The binder covers a patch of the bacterial type II toxin-antitoxin system HicB family antitoxin made up of two strands and the turn between them, the N-terminal tail, and a loop running into a helix.

Target sequence: MAQKTVIHKGYHGTIKVNTEDYSLFGTILFIDEEICYSGKTFAELEDDFKRVVEAHIQSCKEKGVEPPFRG

Starting binder, 92 residues: DKMIEFIENIIKDLEKDPENGKEVAILVFEELFEKLEKENPKIREELIKRRKEVKKIFKDLEELADKELSEEDIRKLKRILDFLKKIIEENN

Predicted starting complex, target first:
């Protein structure tokens, strides 16, 4: 079975369960940085994922480099 | 209880958005089941007593994973999550 990911502007991220505090979390795939997001519901996880993706895109623009995925 | 609240949140996600909620619900069930079986001897003994029911649950999860959910399938997945809540409540 293919694992579910969250997707925003070409970025893919994982969905995992934190069994210590009972939340969802994940990391952005296929980039050199370790960028994490989380939420207590899937909706919150998805919102947090979108936030960190937008921040990464903005960081790329500020450095004068292209973001790693089309979006 | 934080674990029960988390399961209830996942049930609500499933009700609102069955397509995305299905895979999250299956993941959450599997991860919490493994944690409880590994870390809670009372719950592990109860799960052994109910091994036929547990076997059917995992078979049902396998079947649900590969299909679009009907309303009956959504109710089945909710009952599976409720099984875990009940085990936690009874053996806390």
């Amino acid at each position: 079975m293919a694992q579910k990911t969250v997707i925003h502007k070409g970025y893919h991220g994982t969905i995992k369960v934190n069994t210590e505090d009972y939340s969802l979390f994940g990391t952005i795939l296929f980039i050199d940085e370790e960028i994490c997001y989380s939420g207590k519901t899937f909706a919150e996880l998805e919102d947090d994922f979108k936030r960190v993706v937008e921040a990464h895109i903005q960081s790329c623009k500020e450095k004068g480099v292209e973001p790693p995925f089309r979006g | 209880d934080k674990m029960i609240e988390f399961i209830e949140n996942i049930i609500k996600d499933l009700e609102k958005d069955p397509e995305n909620g299905k895979e999250v619900a299956i993941l959450v069930f599997e991860e919490l089941f493994e944690k409880l079986e590994k870390e809670n001897p009372k719950i592990r003994e109860e799960l052994i007593k109910r091994r036929k029911e547990v076997k059917k649950i995992f078979k049902d999860l396998e079947e649900l994973a590969d299909k679009e959910l009907s309303e009956e399938d959504i109710r089945k997945l909710k009952r599976i999550l409720d099984f875990l809540k009940k085990i936690i409540e009874e053996n806390n």

On the binder's first helix, Phe6 lies against the target's strands, while Asn9 and Asp13 meet target Thr41 and Phe42. The second helix runs from Asn20 and Glu23, beside target Lys4, to Lys35, beside target Thr19 and Glu20. Residues belong to the binder unless marked as the target's. All structures and binding outcomes here are computed, not measured.

The predicted verdict on p.Glu23Tyr is improved binding. Glutamate touches only target Lys4, whereas tyrosine also reaches target Met1, Gln3 and Ile15. The broad ring probably helps by spanning the tail and the neighbouring strand. This variant becomes the running best.

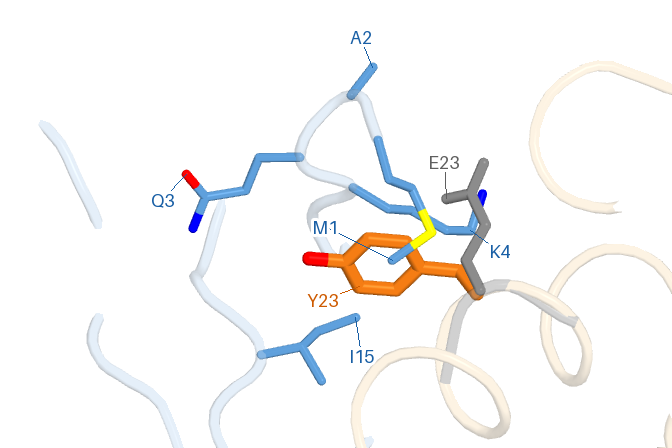
The p.Glu23Tyr change beside target Met1, Gln3, Lys4 and Ile15, with the old side chain gray, the new one orange and target residues blue. Throughout, dashed lines are the polar contacts of just the one model drawn; the text follows the consensus of the predictions, so the two can differ.

The p.Phe6Leu variant is predicted to be strongly detrimental. Phenylalanine rests on target Val17, Tyr22, Ser23 and Leu24, and leucine keeps only target Tyr22. Asn9 gains a hydrogen bond to the backbone of target Lys40, but Lys35 loses its salt bridge to target Glu20. Leucine, though hydrophobic, appears too small to cover these strands.

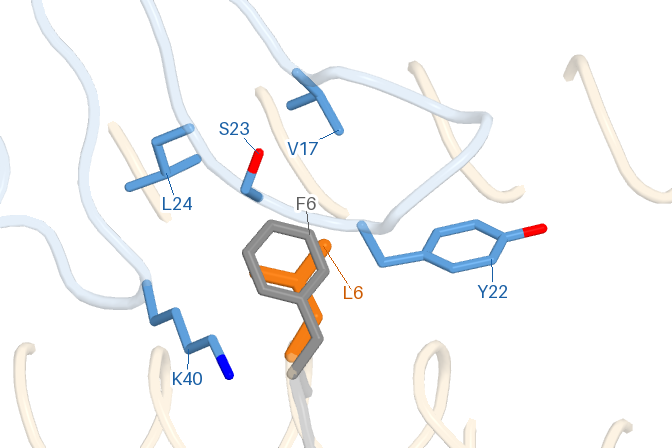
The p.Phe6Leu change with target Val17, Tyr22, Ser23 and Leu24.

With p.Met3Arg + p.Ile11Lys + p.Phe58Ile, the binder is expected to bind more strongly. Arg3 lies against target Tyr22 as methionine did, and positions 11 and 58, in the first and third helices, make no lasting target contact before or after. Asp13 and Tyr23 gain hydrogen bonds to the backbone of target Ala43 and Lys4 respectively, while Lys35 leaves target Tyr22. No single change can take the credit, and all three carry forward.

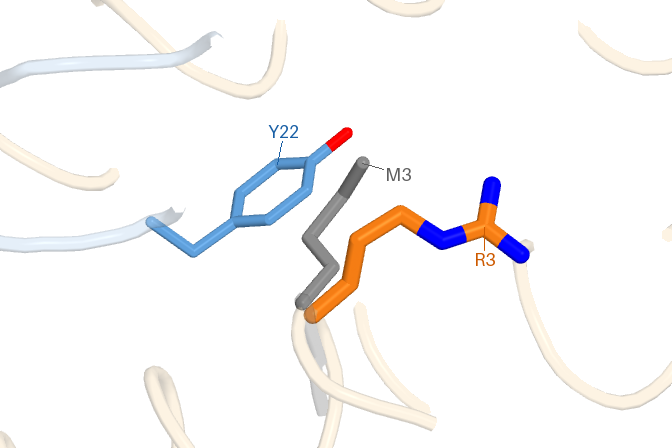
The p.Met3Arg change beside target Tyr22.

The binder is changed by p.Asp13His, and severe impairment is predicted to follow. Aspartate touches target Thr41 and hydrogen-bonds to the backbone of target Phe42 and Ala43. Histidine merely rests on target Phe42, and Tyr23 loses its backbone bond too. A small carboxylate suits the exposed amide groups at the start of a helix, which probably explains the preference.

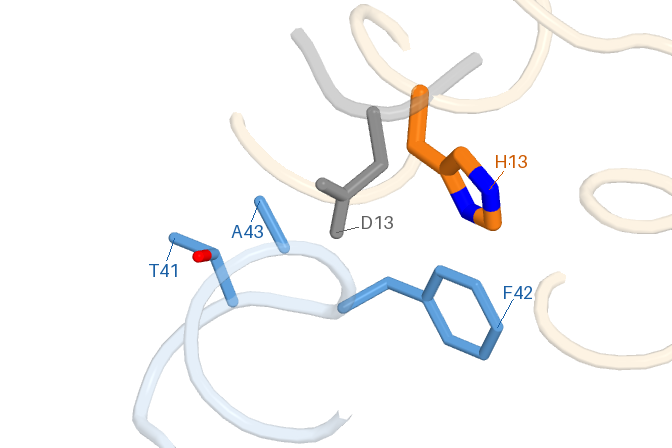
The p.Asp13His change with target Thr41, Phe42 and Ala43.

Prediction places p.Asn9Tyr far below the running best. Both side chains touch target Thr41, but only asparagine hydrogen-bonds to the backbone of target Lys40. The bonds from Asp13 to target Ala43 and from Tyr23 to target Lys4 also disappear, suggesting that the ring shifts how the binder sits.

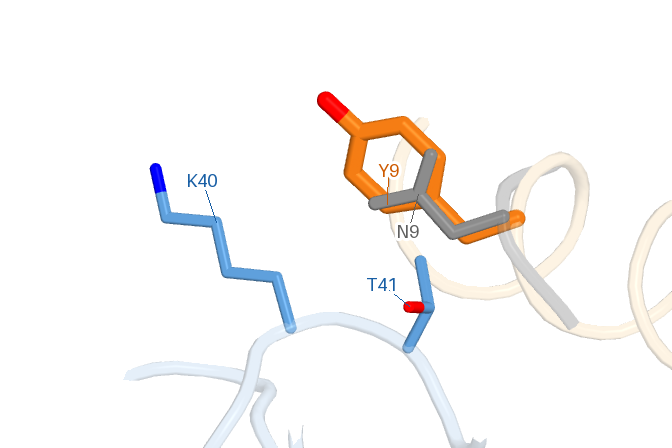
The p.Asn9Tyr change beside target Lys40 and Thr41.

The computed verdict on p.Ile10Thr + p.Tyr23Asp + p.Glu45Lys is greatly reduced binding. Asp23 retains only contact with target Lys4, without the backbone bond. Position 10 loses a glancing contact with target Leu24, and position 45, in the third helix, stays off the interface. Losing the tyrosine is the likeliest cause, though this variant does not isolate it.

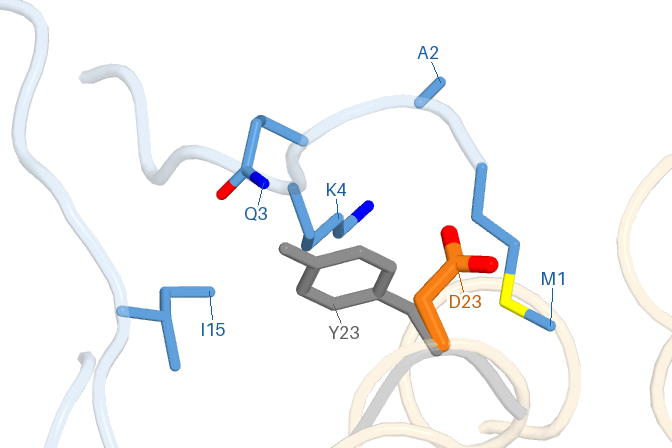
The p.Tyr23Asp change with target Met1, Gln3, Lys4 and Ile15.

The p.Arg3Met + p.Tyr23Leu + p.Val24Trp variant is modelled as highly detrimental. In the running best, Arg3 meets target Tyr22, Tyr23 holds the tail, and Val24 sits on target Leu24 and Phe42. The variant yields no reliable bound structure, so crowding by tryptophan and loss of the tyrosine ring remain conjectures.

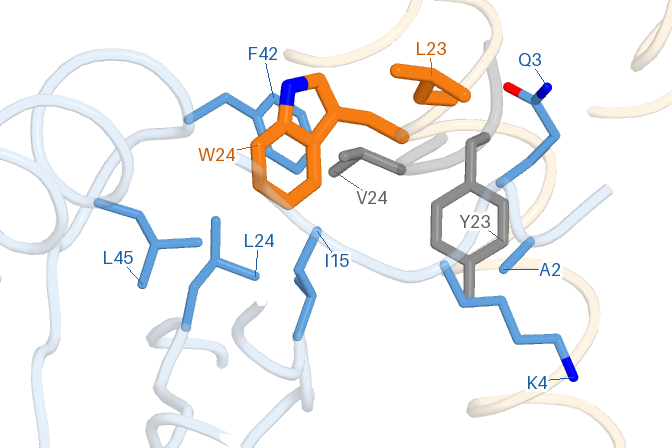
The p.Tyr23Leu + p.Val24Trp changes with target Lys4, Ile15, Leu24 and Phe42.

If the binder carries p.Tyr23Trp + p.Val24Leu + p.Lys35Pro, it is expected to bind far less strongly. These changes replace second-helix residues that meet the target's tail, hydrophobic patch and turn. Proline may disturb the helix and the larger side chains may fit poorly, but the binder's placement is too uncertain to tell.

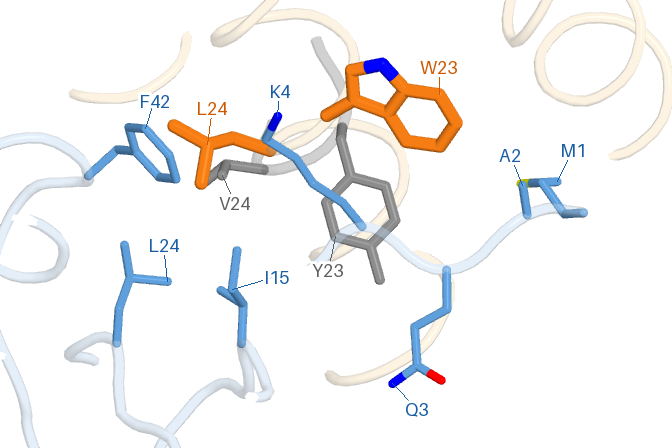
The p.Tyr23Trp + p.Val24Leu changes with target Met1, Lys4, Ile15, Leu24 and Phe42.

After p.Lys35Ser, what follows for predicted binding is impairment. Lysine forms a salt bridge with target Glu20 and a hydrogen bond to the backbone of target Thr19. Serine still touches that threonine but makes neither bond, presumably lacking the reach and charge this acidic turn favors.

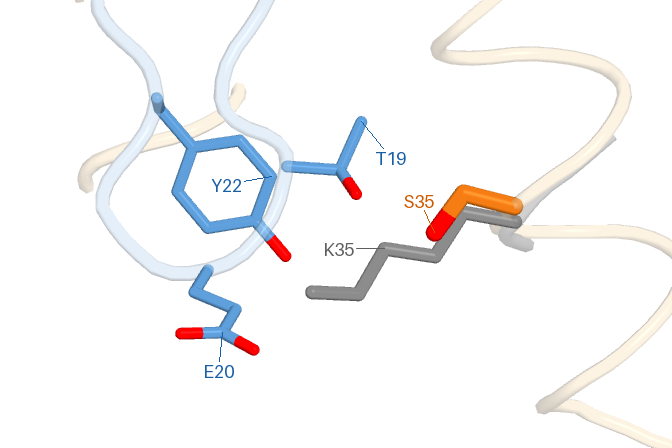
The p.Lys35Ser change with target Thr19, Glu20 and Tyr22.

Modelling puts p.Asn9His far below the running best. Like tyrosine, histidine keeps contact with target Thr41, loses the bond to target Lys40, and costs Asp13 its bond to target Ala43. Even a smaller polar ring seems unable to reproduce the amide's geometry.

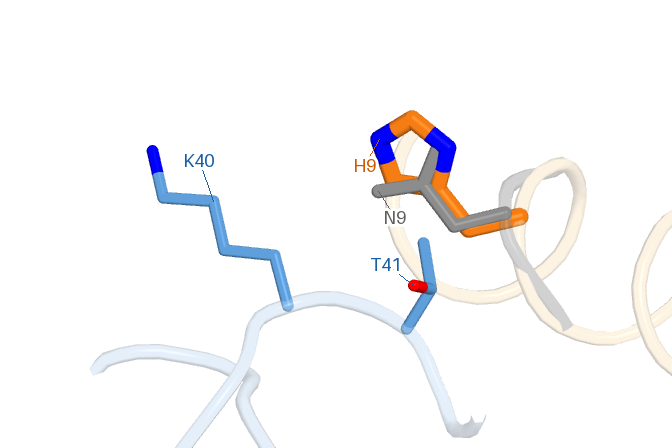
The p.Asn9His change beside target Lys40 and Thr41.

For p.Phe6Val, the predicted verdict is sharply reduced binding. Phenylalanine spans both target strands, whereas valine gives no dependable placement from which to read contacts. Together with the leucine result, this suggests that the site needs a large, flat side chain.

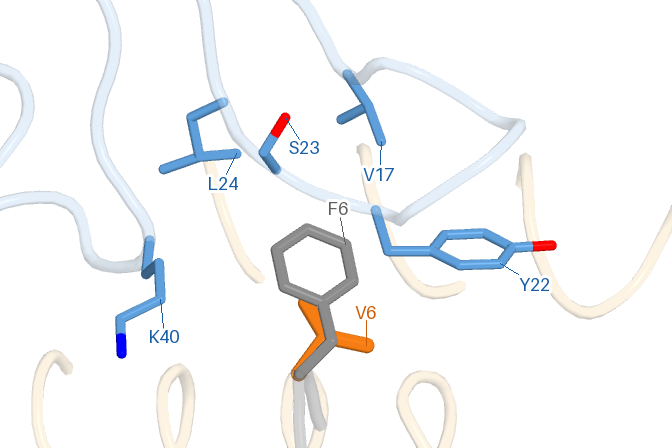
The p.Phe6Val change with target Val17, Tyr22, Ser23 and Leu24.

The p.Lys22Ala variant is computed to be beneficial. Neither side chain at this second-helix position holds a contact with the target, but Asp66, in a binder loop, now touches target Met1 and Ala2 and hydrogen-bonds to the latter's backbone. The effect looks indirect, perhaps because alanine steadies the helix or lets the loop settle. The change joins the running best.

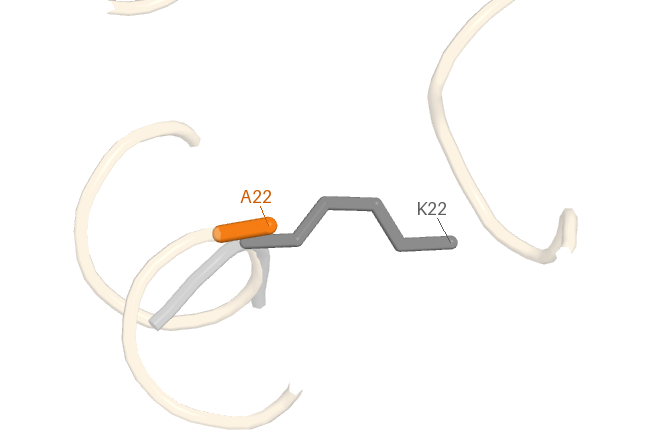
The p.Lys22Ala change, with no target residue near enough to draw.

Given p.Glu30Ile, the binder is expected to bind about as strongly as before. Glutamate, on the second helix, only grazes target Met1, and isoleucine makes no persistent contact, so little seems to be at stake. The running best keeps Glu30.

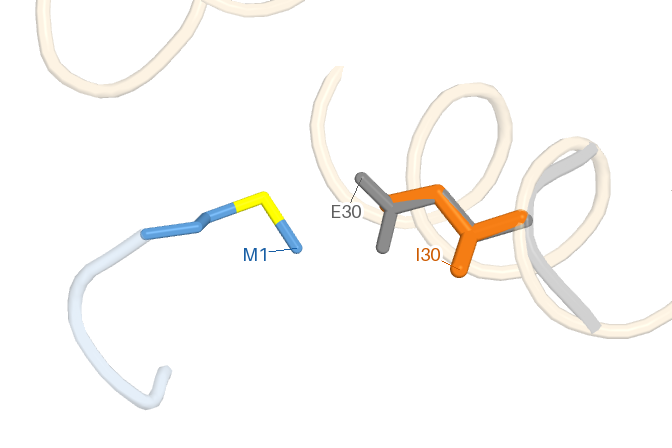
The p.Glu30Ile change near target Met1.

The binder is changed by p.Leu27Tyr, and the modelled consequence is severe impairment. From the second helix, leucine contacts target Met1, Ile15 and Val17. Tyrosine instead meets target Lys16 and Val17, and Asp66 loses its packing against the tail. The longer, polar-tipped ring apparently cannot occupy leucine's hydrophobic niche.

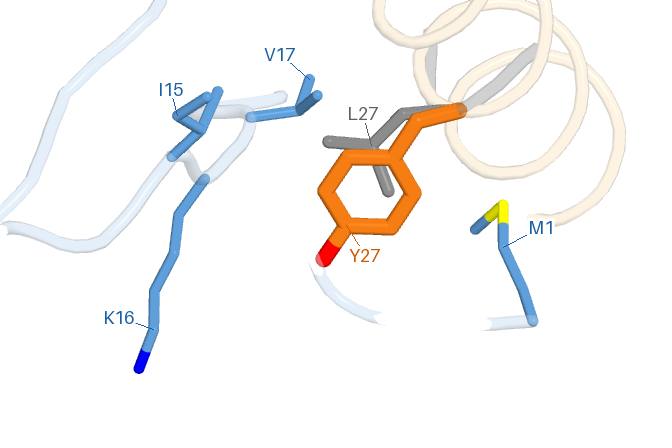
The p.Leu27Tyr change with target Met1, Ile15, Lys16 and Val17.

Computation ranks p.Lys2Trp far below the running best. Both side chains touch target Tyr22 from the start of the first helix, and tryptophan removes a positive charge close to target Lys40. However, Tyr23 loses target Gln3, and Asp66 loses target Met1 and its bond to target Ala2. The local contacts do not explain these distant losses.

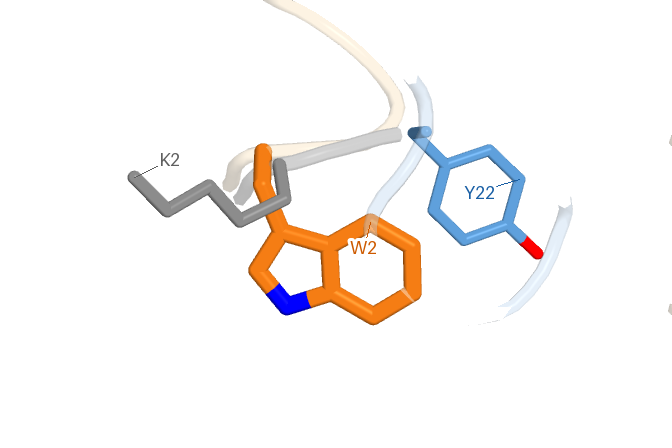
The p.Lys2Trp change beside target Tyr22.

The modelled verdict on p.Asn9Lys + p.Asp13Ser + p.Tyr23Phe is much weaker binding. Where Asn9 and Asp13 held target Thr41 and Phe42 between them, their replacements only brush target Lys40 and Thr41. Phe23 keeps most of tyrosine's contacts but loses target Gln3 and the bond to target Lys4, consistent with its missing hydroxyl. Phe6 also slips off target Leu24. The cost cannot be assigned to any one change.

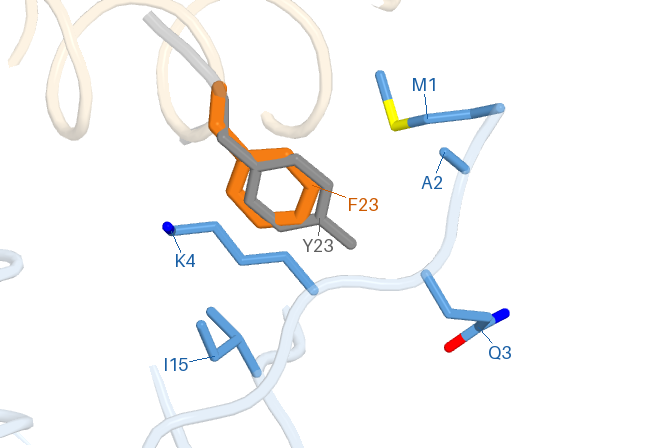
The p.Tyr23Phe change with target Met1, Gln3, Lys4 and Ile15.

The p.Lys2Glu + p.Asp13Ser + p.Val24Ile variant is predicted to be detrimental. Glu2 stays on target Tyr22 without the like charge near target Lys40, Ile24 adds target Ile15, and Glu19 gains a salt bridge to target Lys4. Ser13 keeps a bond to the backbone of target Phe42 but gives up aspartate's packing. That loss may outweigh the gains, although the three effects are not separated.

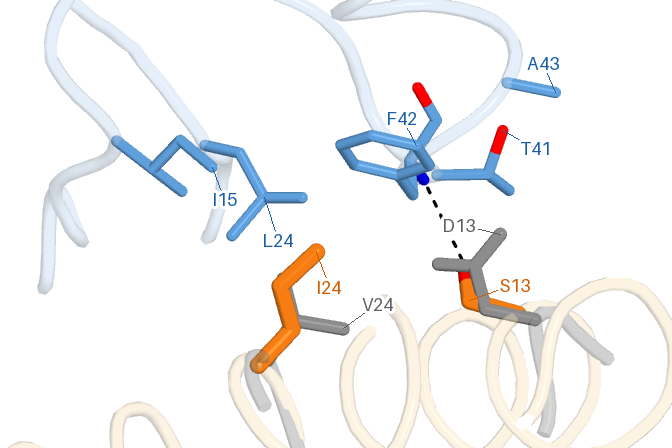
The p.Asp13Ser + p.Val24Ile changes with target Ile15, Leu24, Thr41 and Phe42.

With p.Tyr23Ser, the binder is expected to bind far less strongly. Serine touches only target Lys4, losing the backbone bond and the reach to target Met1, Gln3 and Ile15. Ile26 and Asp66 also let go of target Met1, suggesting that tyrosine positions the tail for other binder residues.

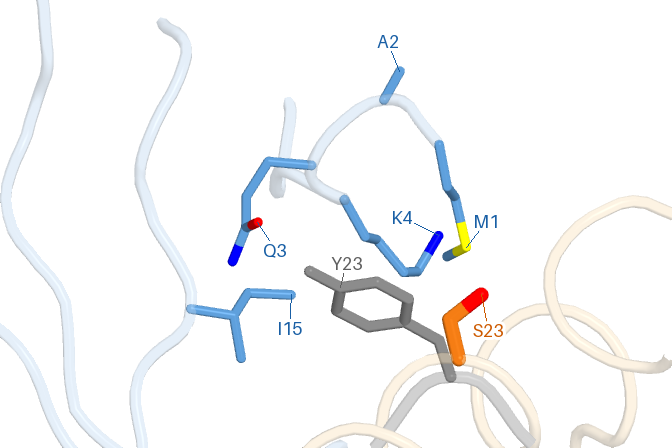
The p.Tyr23Ser change with target Met1, Gln3, Lys4 and Ile15.

The best design overall carries p.Met3Arg + p.Ile11Lys + p.Lys22Ala + p.Glu23Tyr + p.Phe58Ile. Its interface is modelled with confidence, and its predicted binding is far better than that of the starting binder.

Final sequence: DKRIEFIENIKKDLEKDPENGAYVAILVFEELFEKLEKENPKIREELIKRRKEVKKIIKDLEELADKELSEEDIRKLKRILDFLKKIIEENN

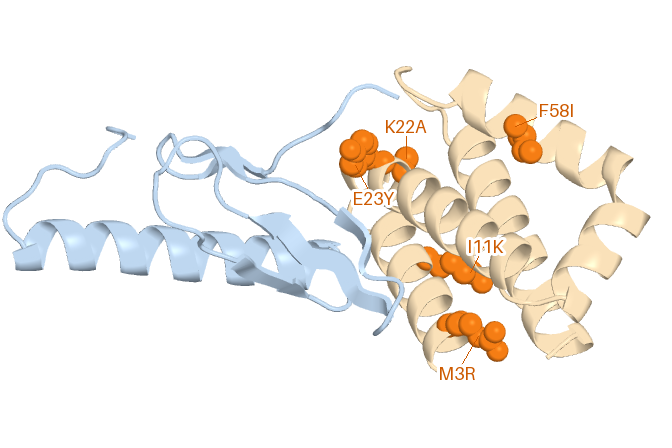
The whole final complex, with the target pale blue, the binder pale orange and side chains that differ from the start as orange spheres.

The predictions favor two aromatic anchors: Phe6 across the target's strands, and Tyr23 against its tail, hydrogen-bonded to the backbone of target Lys4. Beside them, Leu27 and Val24 supply compact hydrophobic contacts, although position 24 is only ever varied alongside other changes. Short polar side chains, Asn9 and Asp13, suit the loop entering the target's helix, and the long, positive Lys35 suits the turn at target Glu20. Residues off the interface can also help, as Ala22 does.

They disfavor smaller aliphatic residues at position 6, small polar ones at 23 and 35, and the rings tried at 2, 9, 13 and 27. A ring improves predicted binding at position 23, where it reaches more of the target, but counts against the design where it displaces a backbone hydrogen bond or a well-fitted leucine.